Mutations in an antibody Fv against an archaeal Lrp family regulator

The target is a DNA-binding transcriptional regulator of the Lrp family, from Archaea.

Target sequence: MSVGFVLINVTPGKERDVFDLLLKEPDIPEIYPLFGEYDLIAKVMVKDFDQLSDIVFNRIRKINGVTDTKTLTGGKF

Starting Fv, numbered sequentially along each chain: VH: QVQLVQSGAEVKKPGASVKVSCKASGYTDDSYRIHWVRQAPGQGLEWMGYISPNNGVTKYNEKFKGKATMTSDTSASTAYMELSSLRSDDTAVYYCARDEPGIFGLPYWGQGTTVTVSS VL: DIVMTQSPSTLSASVGDRVTITCKASQSVYYLLAWYQQKPGKAPKLLISDASNLQSGVPSRFSGSGSGTEFTLTISSLQPDDFATYFCQQEYFQVATFGQGTKLEIK

The two are predicted to dock like this:
């Protein structure tokens, strides 16, 4: 199981549309609007890093209005 | 074609439990959620919650927390919903339904499972 | 929780009539609203997603409109097959709520 936190920036005026589409993603159990450098943060829970990469590149970044993303993956101690 | 086939009707006594199954058939490449919806006789639809089989995440309607338990077996393409401590007012038809990424609403429904709770 | 209120609860109409069913949300659900048709003894059928997007295989006499808190399902020329119960459903923050239903009956 891989967990990634994806910070998302959105074209002004598209925030609600992007948020609503991401709410319908089964692999994104949590999504929140933010203040600051990024507009949204999504928690992605998938089988492995290949699936995480696929979600980011082929699902999130393909949404009309998504301008930039940054993926933070979980560390181990 | 995605199809959802549910287990058969159940007759139970108060205090018992019941486990309803929902088997997905047909090819699908996408992740999905399985929702559970109940409909008491002559009543409307009541959303109970969902499970996402790919990551095991569940979300429950607060009304059904502690009453319903949703699980899945991905190797069998089957979702389950268990009701505990059955009462007569749990008598209803229980549907499973599947969402689809990018579509708002529930395009695929099982045939429903009638659960009757009587003495 | 978001409460969805449909009106009317029961609607009597004749074949050929134009009918309108309204769904009100207790707070904004933006465009996250679906409409379903249900016939006795059968599972609900998704008619409209995203407030206005007609699903494949649904007759074009069905249409949806609205956003925010008020939504409308319209059947432009009622057919015999359309006598059923209709439900609206919101899904906001991945929590779904159905309206109480509108039963459309033959006059």
């Amino acid at each position: 199981m891989s967990v990634g936190f994806v910070l998302i920036n959105v074209t002004p005026g598209k925030e609600r549309d992007v948020f609503d589409l991401l709410l319908k993603e089964p692999d994104i159990p949590e999504i929140y609007p933010l203040f600051g450098e990024y507009d949204l943060i999504a928690k992605v829970m998938v089988k492995d890093f290949d699936q995480l990469s696929d979600i980011v590149f082929n699902r999130i970044r393909k949404i009309n209005g998504v301008t930039d993303t940054k993926t933070l993956t979980g560390g181990k101690f | 074609q995605v199809q959802l086939v549910q287990s058969g009707a159940e007759v139970k006594k108060p205090g018992a439990s019941v486990k309803v199954s929902c088997k997905a058939s047909g090819y699908t490449d996408d992740s999905y959620r399985i929702h559970w919806v109940r409909q008491a006789p002559g009543q409307g639809l009541e959303w109970m919650g969902y499970i996402s089989p790919n990551n095991g995440v569940t979300k429950y309607n607060e009304k059904f927390k502690g009453k319903a338990t949703m699980t899945s077996d991905t190797s069998a393409s089957t979702a389950y919903m268990e009701l505990s401590s059955l009462r007569s007012d749990d008598t209803a038809v229980y549907y499973c339904a599947r969402d689809e990424p990018g579509i708002f609403g529930l395009p695929y429904w099982g045939q429903g499972t009638t659960v009757t709770v009587s003495s | 929780d978001i409460v969805m209120t449909q009106s009317p609860s029961t609607l009597s109409a004749s074949v050929g009539d134009r009918v309108t069913i309204t769904c009100k949300a207790s707070q904004s659900v933006y465009y996250l609203l679906a409409w379903y048709q249900q016939k006795p003894g059968k599972a609900p059928k998704l008619l409209i997603s995203d407030a206005s997007n007609l699903q494949s295989g649904v007759p074009s006499r069905f249409s949806g409109s609205g956003s925010g808190t008020e939504f409308t399902l319209t059947i432009s020329s009622l057919q015999p097959d359309d006598f059923a119960t209709y439900f609206c459903q919101q899904e906001y923050f991945q929590v779904a709520t159905f309206g109480q239903g509108t039963k459309l009956e033959i006059k």

Every structure and binding outcome here is computed rather than measured.

1. Problem: The starting Fv is the reference, with its chains marked H: and L: and target residues left unprefixed. L:Y92 lies against R16 and hydrogen-bonds to it, while L:F93 rests on F19. What does L:Y92R + L:F93S do? Solution: The pair is predicted to be tolerated, and the reference stays. L:R92 finds no steady partner, L:S93 grazes L23, and L:Q94 loses its bond to the I28 backbone. The two rings appear dispensable in this background.

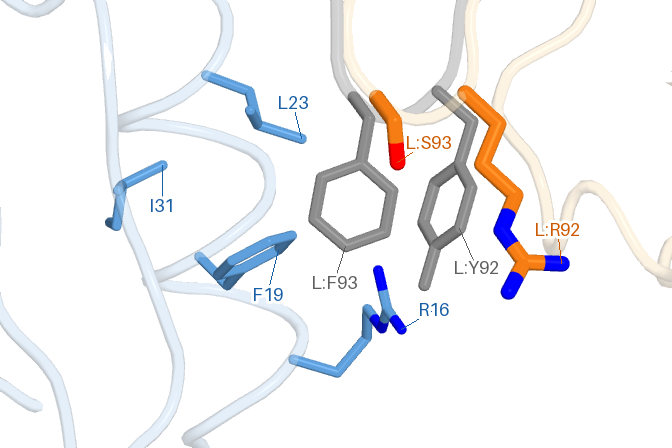
L:Y92R + L:F93S near R16, F19 and L23, with old side chains gray, new ones orange and target residues blue. Here and below, any dashes link polar atoms that lie close in one sampled model; only those that persist from model to model count as bonds in the text.

2. Problem: H:S52 hydrogen-bonds to the P26 backbone, and H:P101 skims K24, E25, P26 and R59. How does H:S52Y + H:P101W fare? Solution: The modelled interaction gets much weaker, and the Fv cannot be placed reliably. Two bulky rings may crowd the target loop around P26, though either mutation could be responsible.

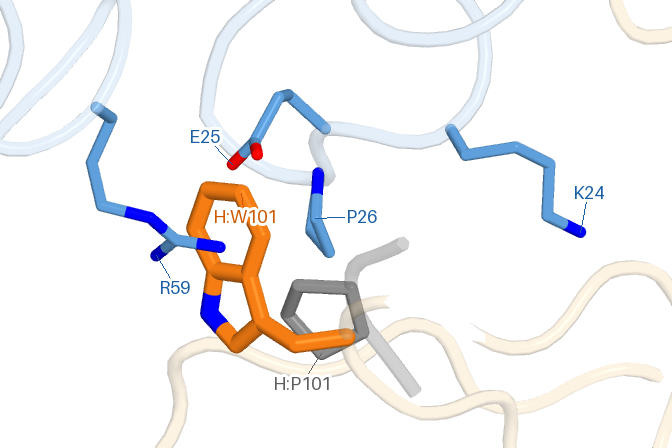
H:P101W, overlaid on the reference pose, beside K24, E25, P26 and R59.

3. Problem: H:N54 hydrogen-bonds to D27, while H:P101 makes only glancing contacts. What follows from H:N54Y + H:P101S? Solution: This pair is predicted to be severely damaging, leaving the binding geometry uncertain. Tyrosine may be too long to keep the D27 bond, and serine may loosen a loop that proline stiffens.

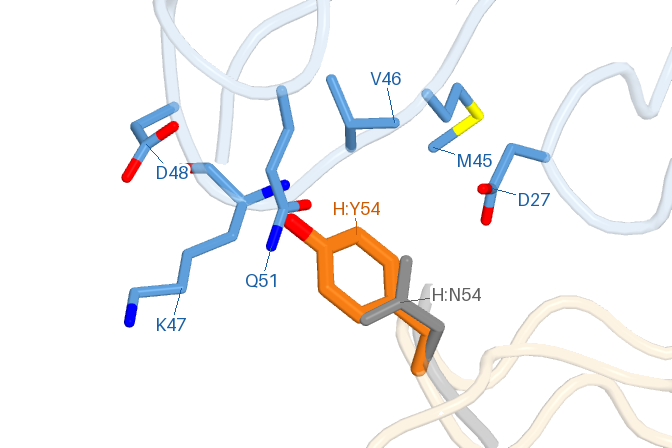
H:N54Y, superimposed on the reference pose, near D27, K47 and Q51.

4. Problem: H:Y32, in CDR-H1, just brushes P26. What is the effect of H:Y32M alone? Solution: The modelled interaction weakens sharply, with no dependable placement. So faint a target contact does not explain this. The ring may instead support the antibody's own loops, positioning its neighbours H:S31 and H:R33.

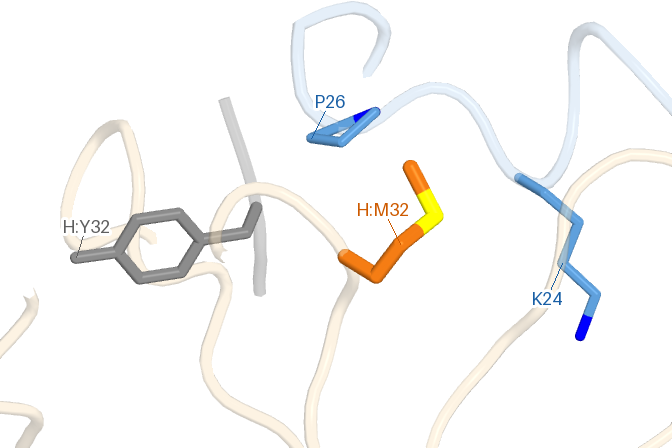
H:Y32M with target residues K24 and P26.

5. Problem: L:E91 forms a salt bridge with K24, and L:Q94 hydrogen-bonds to the backbone of L23 and I28. What happens with L:E91S + L:Q94R? Solution: The combination is predicted to be damaging, and its contacts cannot be read with confidence. Removing an acid and adding a base plausibly makes CDR-L3 less welcoming to the positive K24.

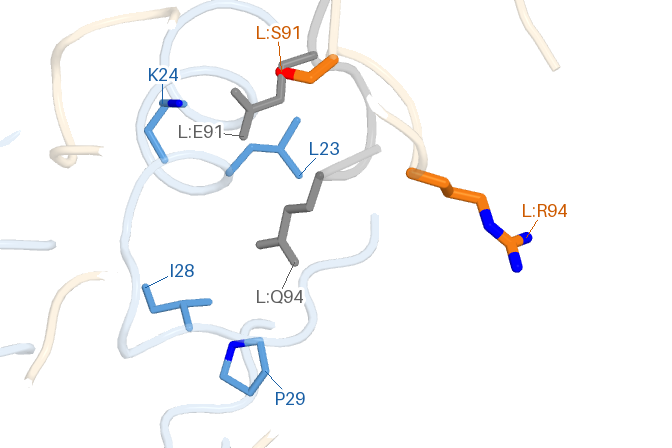
L:E91S + L:Q94R, laid over the reference pose, with L23, K24, I28 and P29.

6. Problem: H:R33 leans on P26 and bonds to the backbone of L23 and E25, close to the like charge of K24. H:P101 skirts the same stretch. What comes of H:R33M + H:P101K? Solution: The modelled interaction becomes far weaker, and no clear arrangement emerges. Methionine cannot supply arginine's hydrogen bonds, which may outweigh any relief from repulsion. The lysine's share is unknown.

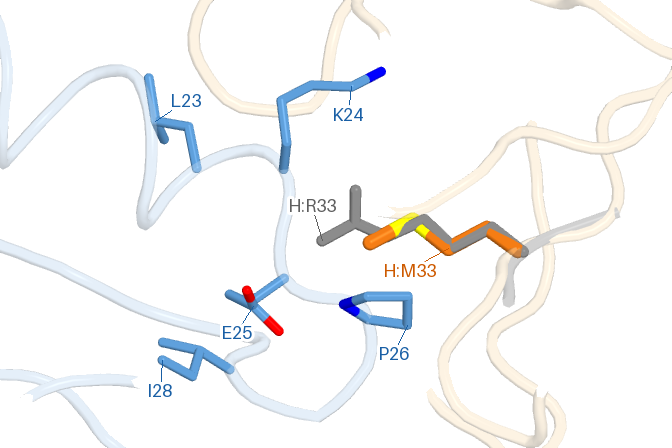
H:R33M, set on the reference pose, near L23, K24, E25 and P26.

7. Problem: H:R33 bonds to the target's main chain, and H:I103 uses its own backbone to bond to K24. Where does H:R33D + H:I103E lead? Solution: The mutations are predicted to be highly damaging, with no trustworthy model of the complex. Acids might seem suited to K24, but aspartate is short and cannot donate arginine's hydrogen bonds. Nearby E25 and D27 may also repel them.

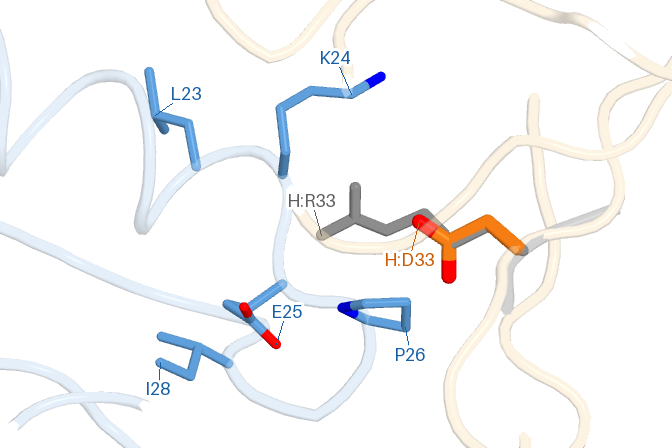
H:R33D, overlaid on the reference pose, beside L23, K24, E25 and P26.

8. Problem: H:N55 nestles against M1 and M45 and bonds to the backbone of P26 and M45. L:F93 contacts F19. How does the Fv respond to H:N55H + L:F93W? Solution: Its modelled interaction gets considerably weaker, and its position becomes uncertain. Both side chains grow, and histidine may fit poorly where a compact amide meets the backbone, though tryptophan could contribute too.

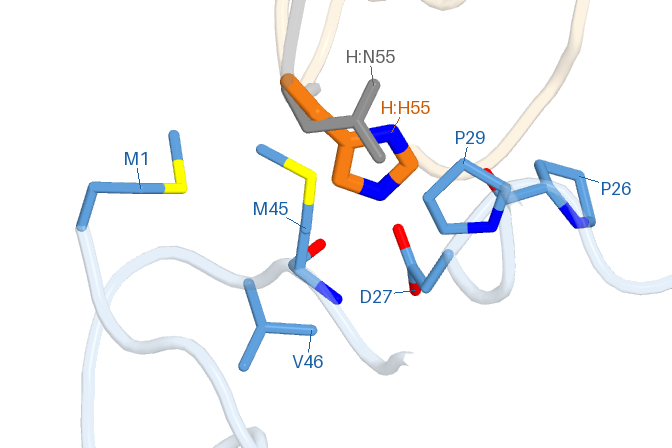
H:N55H, superimposed on the reference pose, among M1, P26, P29 and M45.

9. Problem: With H:N55 bonded to the target backbone and H:P101 in light contact around P26, what does H:N55I + H:P101Y change? Solution: It is predicted to be very damaging, and the new contacts are unresolved. Isoleucine is close to asparagine in size, but its side chain cannot hydrogen-bond. That is a plausible cost, although the tyrosine's effect cannot be separated.

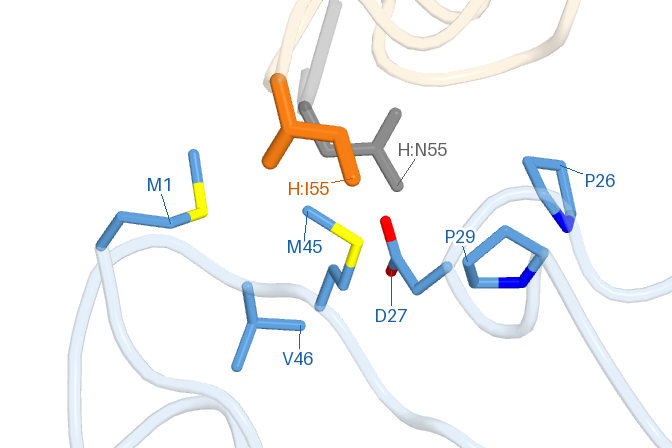
H:N55I, laid over the reference pose, near M1, P26 and M45.

10. Problem: H:P101 sits at the fringe of K24, E25, P26 and R59. What does H:P101R do by itself? Solution: The modelled interaction is about unchanged, so the reference stays. Arginine forms salt bridges with E25 and D27 but also presses against the positive R59. Meanwhile H:R33 loses its bond to L23, and H:N55 its bond to P26. Gains and costs seem to cancel, and proline is evidently not essential here.

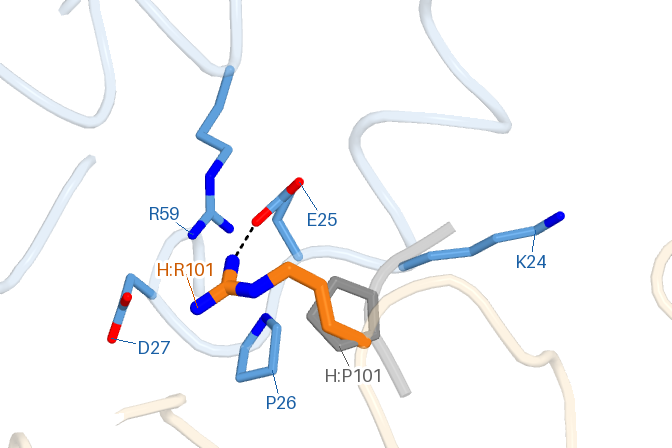
H:P101R with target residues E25, P26, D27 and R59.

11. Problem: H:G105 lightly touches K24, the salt-bridge partner of L:E91. What is the result of H:G105E + L:E91K? Solution: A much weaker modelled interaction follows, without a reliable binding mode. Lysine probably repels K24, and the new glutamate may be badly placed to compensate, or too large for a glycine site.

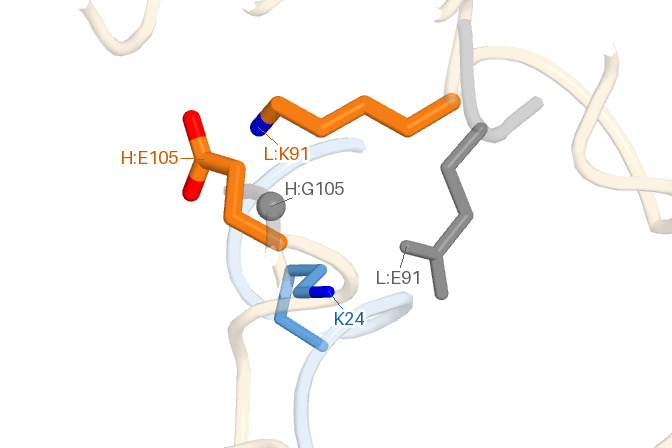
H:G105E + L:E91K, set on the reference pose, around K24.

12. Problem: H:I103, in CDR-H3, reaches K24 through a backbone hydrogen bond. How does H:I103F compare? Solution: The modelled interaction gets stronger, and this variant becomes the reference. Phenylalanine only grazes K24, while H:G102 gains a backbone-to-backbone bond with it. H:R33 loses its bond to L23, and L:Q94 its packing there. The benefit may come from a shift in the loop, since the ring itself makes little contact.

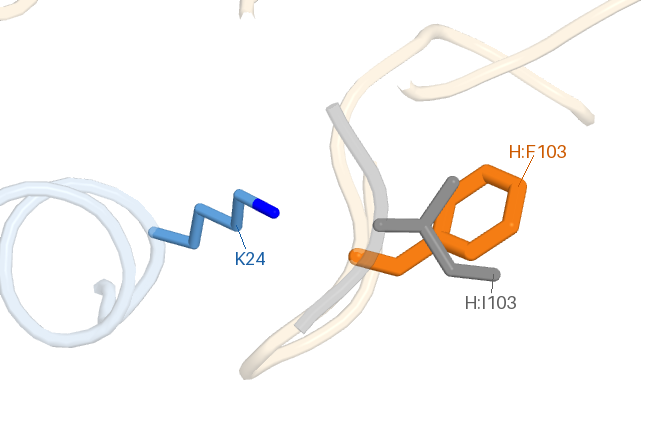
H:I103F beside target residue K24.

13. Problem: In the new reference, H:F104 lies against K24. What about H:F104M? Solution: The mutation is predicted to be tolerated and is not carried forward. Methionine keeps the K24 contact, and L:Q94 settles back against L23. A flexible nonpolar chain apparently serves about as well as a ring.

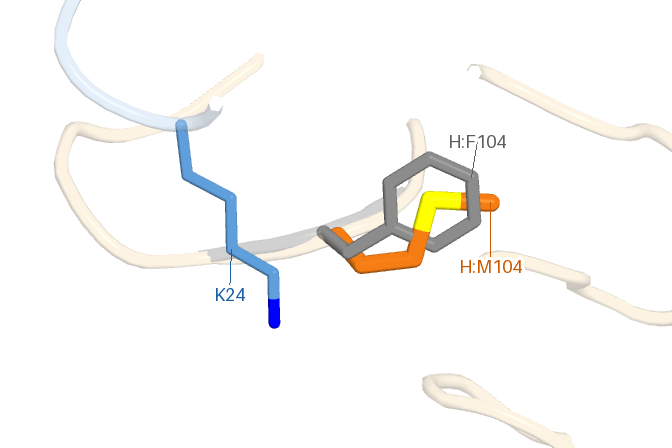
H:F104M next to target residue K24.

14. Problem: H:P101 now rests on P26, with its backbone bonded to R59, and L:Y30 lies against R16. What does H:P101R + L:Y30S bring? Solution: The pair is predicted to be advantageous and joins H:I103F in the reference. H:R101 forms salt bridges with E25 and D27, still close to R59. L:S30 and L:Y92 hydrogen-bond to D20, L:Y31 meets D20, and L:L32 meets L23, while H:S31 leaves P26. The small serine may let the light chain settle onto the target helix. H:P101R was neutral in step 10, but the background differed, so neither mutation can take sole credit.

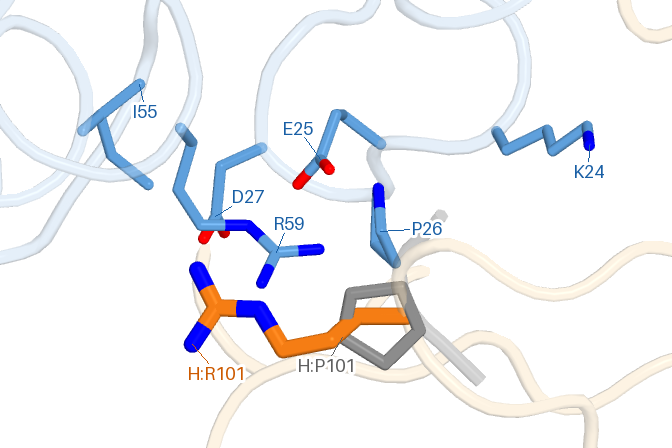
H:P101R among target residues E25, P26, D27 and R59.

15. Problem: H:F103 brushes K24, and H:F104 sits more firmly against it. What happens with H:F103L + H:F104M? Solution: The modelled interaction strengthens, and both mutations enter the reference. Each new side chain only skims K24, but H:G102 gains a further bond to that lysine, L:L32 closes against it, and H:R101 lies along E25. Slimmer residues may let their neighbours approach. H:F104M was neutral earlier, so the gain could reflect leucine, the pairing or the changed background.

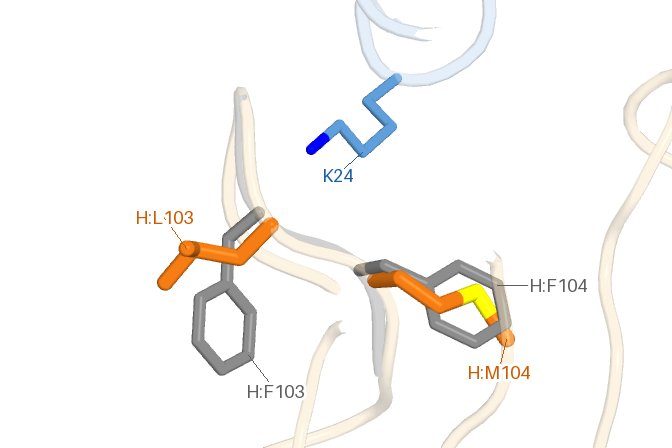
H:F103L + H:F104M around target residue K24.

16. Problem: H:N55 contacts M45 and bonds to its backbone, while L:D50 now forms a salt bridge with K24. How does H:N55V + L:D50Q turn out? Solution: It is predicted to be strongly damaging, so the reference stands. The complex cannot be modelled with confidence. Valine lacks the amide and glutamine lacks the charge, and either loss could account for the result.

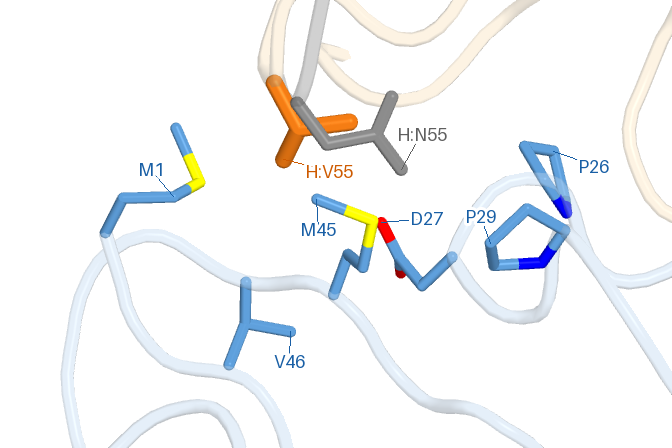
H:N55V near target residues M1, P26, P29 and M45.

The best design in the series is that of step 15, which differs from the start by H:P101R + H:I103L + H:F104M + L:Y30S. Its modelled interaction is far stronger than that of the starting Fv, and its interface is predicted with confidence.

Final Fv: VH: QVQLVQSGAEVKKPGASVKVSCKASGYTDDSYRIHWVRQAPGQGLEWMGYISPNNGVTKYNEKFKGKATMTSDTSASTAYMELSSLRSDDTAVYYCARDERGLMGLPYWGQGTTVTVSS VL: DIVMTQSPSTLSASVGDRVTITCKASQSVSYLLAWYQQKPGKAPKLLISDASNLQSGVPSRFSGSGSGTEFTLTISSLQPDDFATYFCQQEYFQVATFGQGTKLEIK

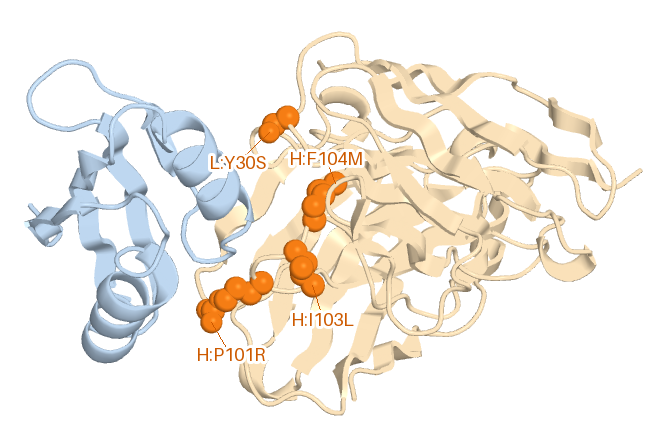
The whole final complex, with the target pale blue, the binder pale orange and side chains that differ from the start shown as orange spheres.

Along the target loop from E25 to P29 and at nearby M45, the predictions favor well-placed hydrogen-bond donors. H:R33, H:N55, H:K59 and L:Q94 engage the target backbone, while H:S31 and H:N54 bond to D27. Arginine at H:101 pairs with E25 and D27, although it brings no predicted gain alone.

On the helix, they favor an acid beside K24, supplied by L:E91 at the start and L:D50 in the final design. A small polar residue at L:30 suits D20, at least alongside H:R101, and L:L32, L:Y92 and L:F93 cover the nonpolar F19 and L23. Leucine and methionine do well together at H:103 and H:104, where the neighbouring H:G102 backbone holds K24.

The predictions argue for keeping H:Y32 despite its slight target contact. They also disfavor replacing H:R33 or H:N55, putting bulky rings at H:52 or H:54, and removing or reversing the negative charge beside K24, though these warnings all rest on paired mutations.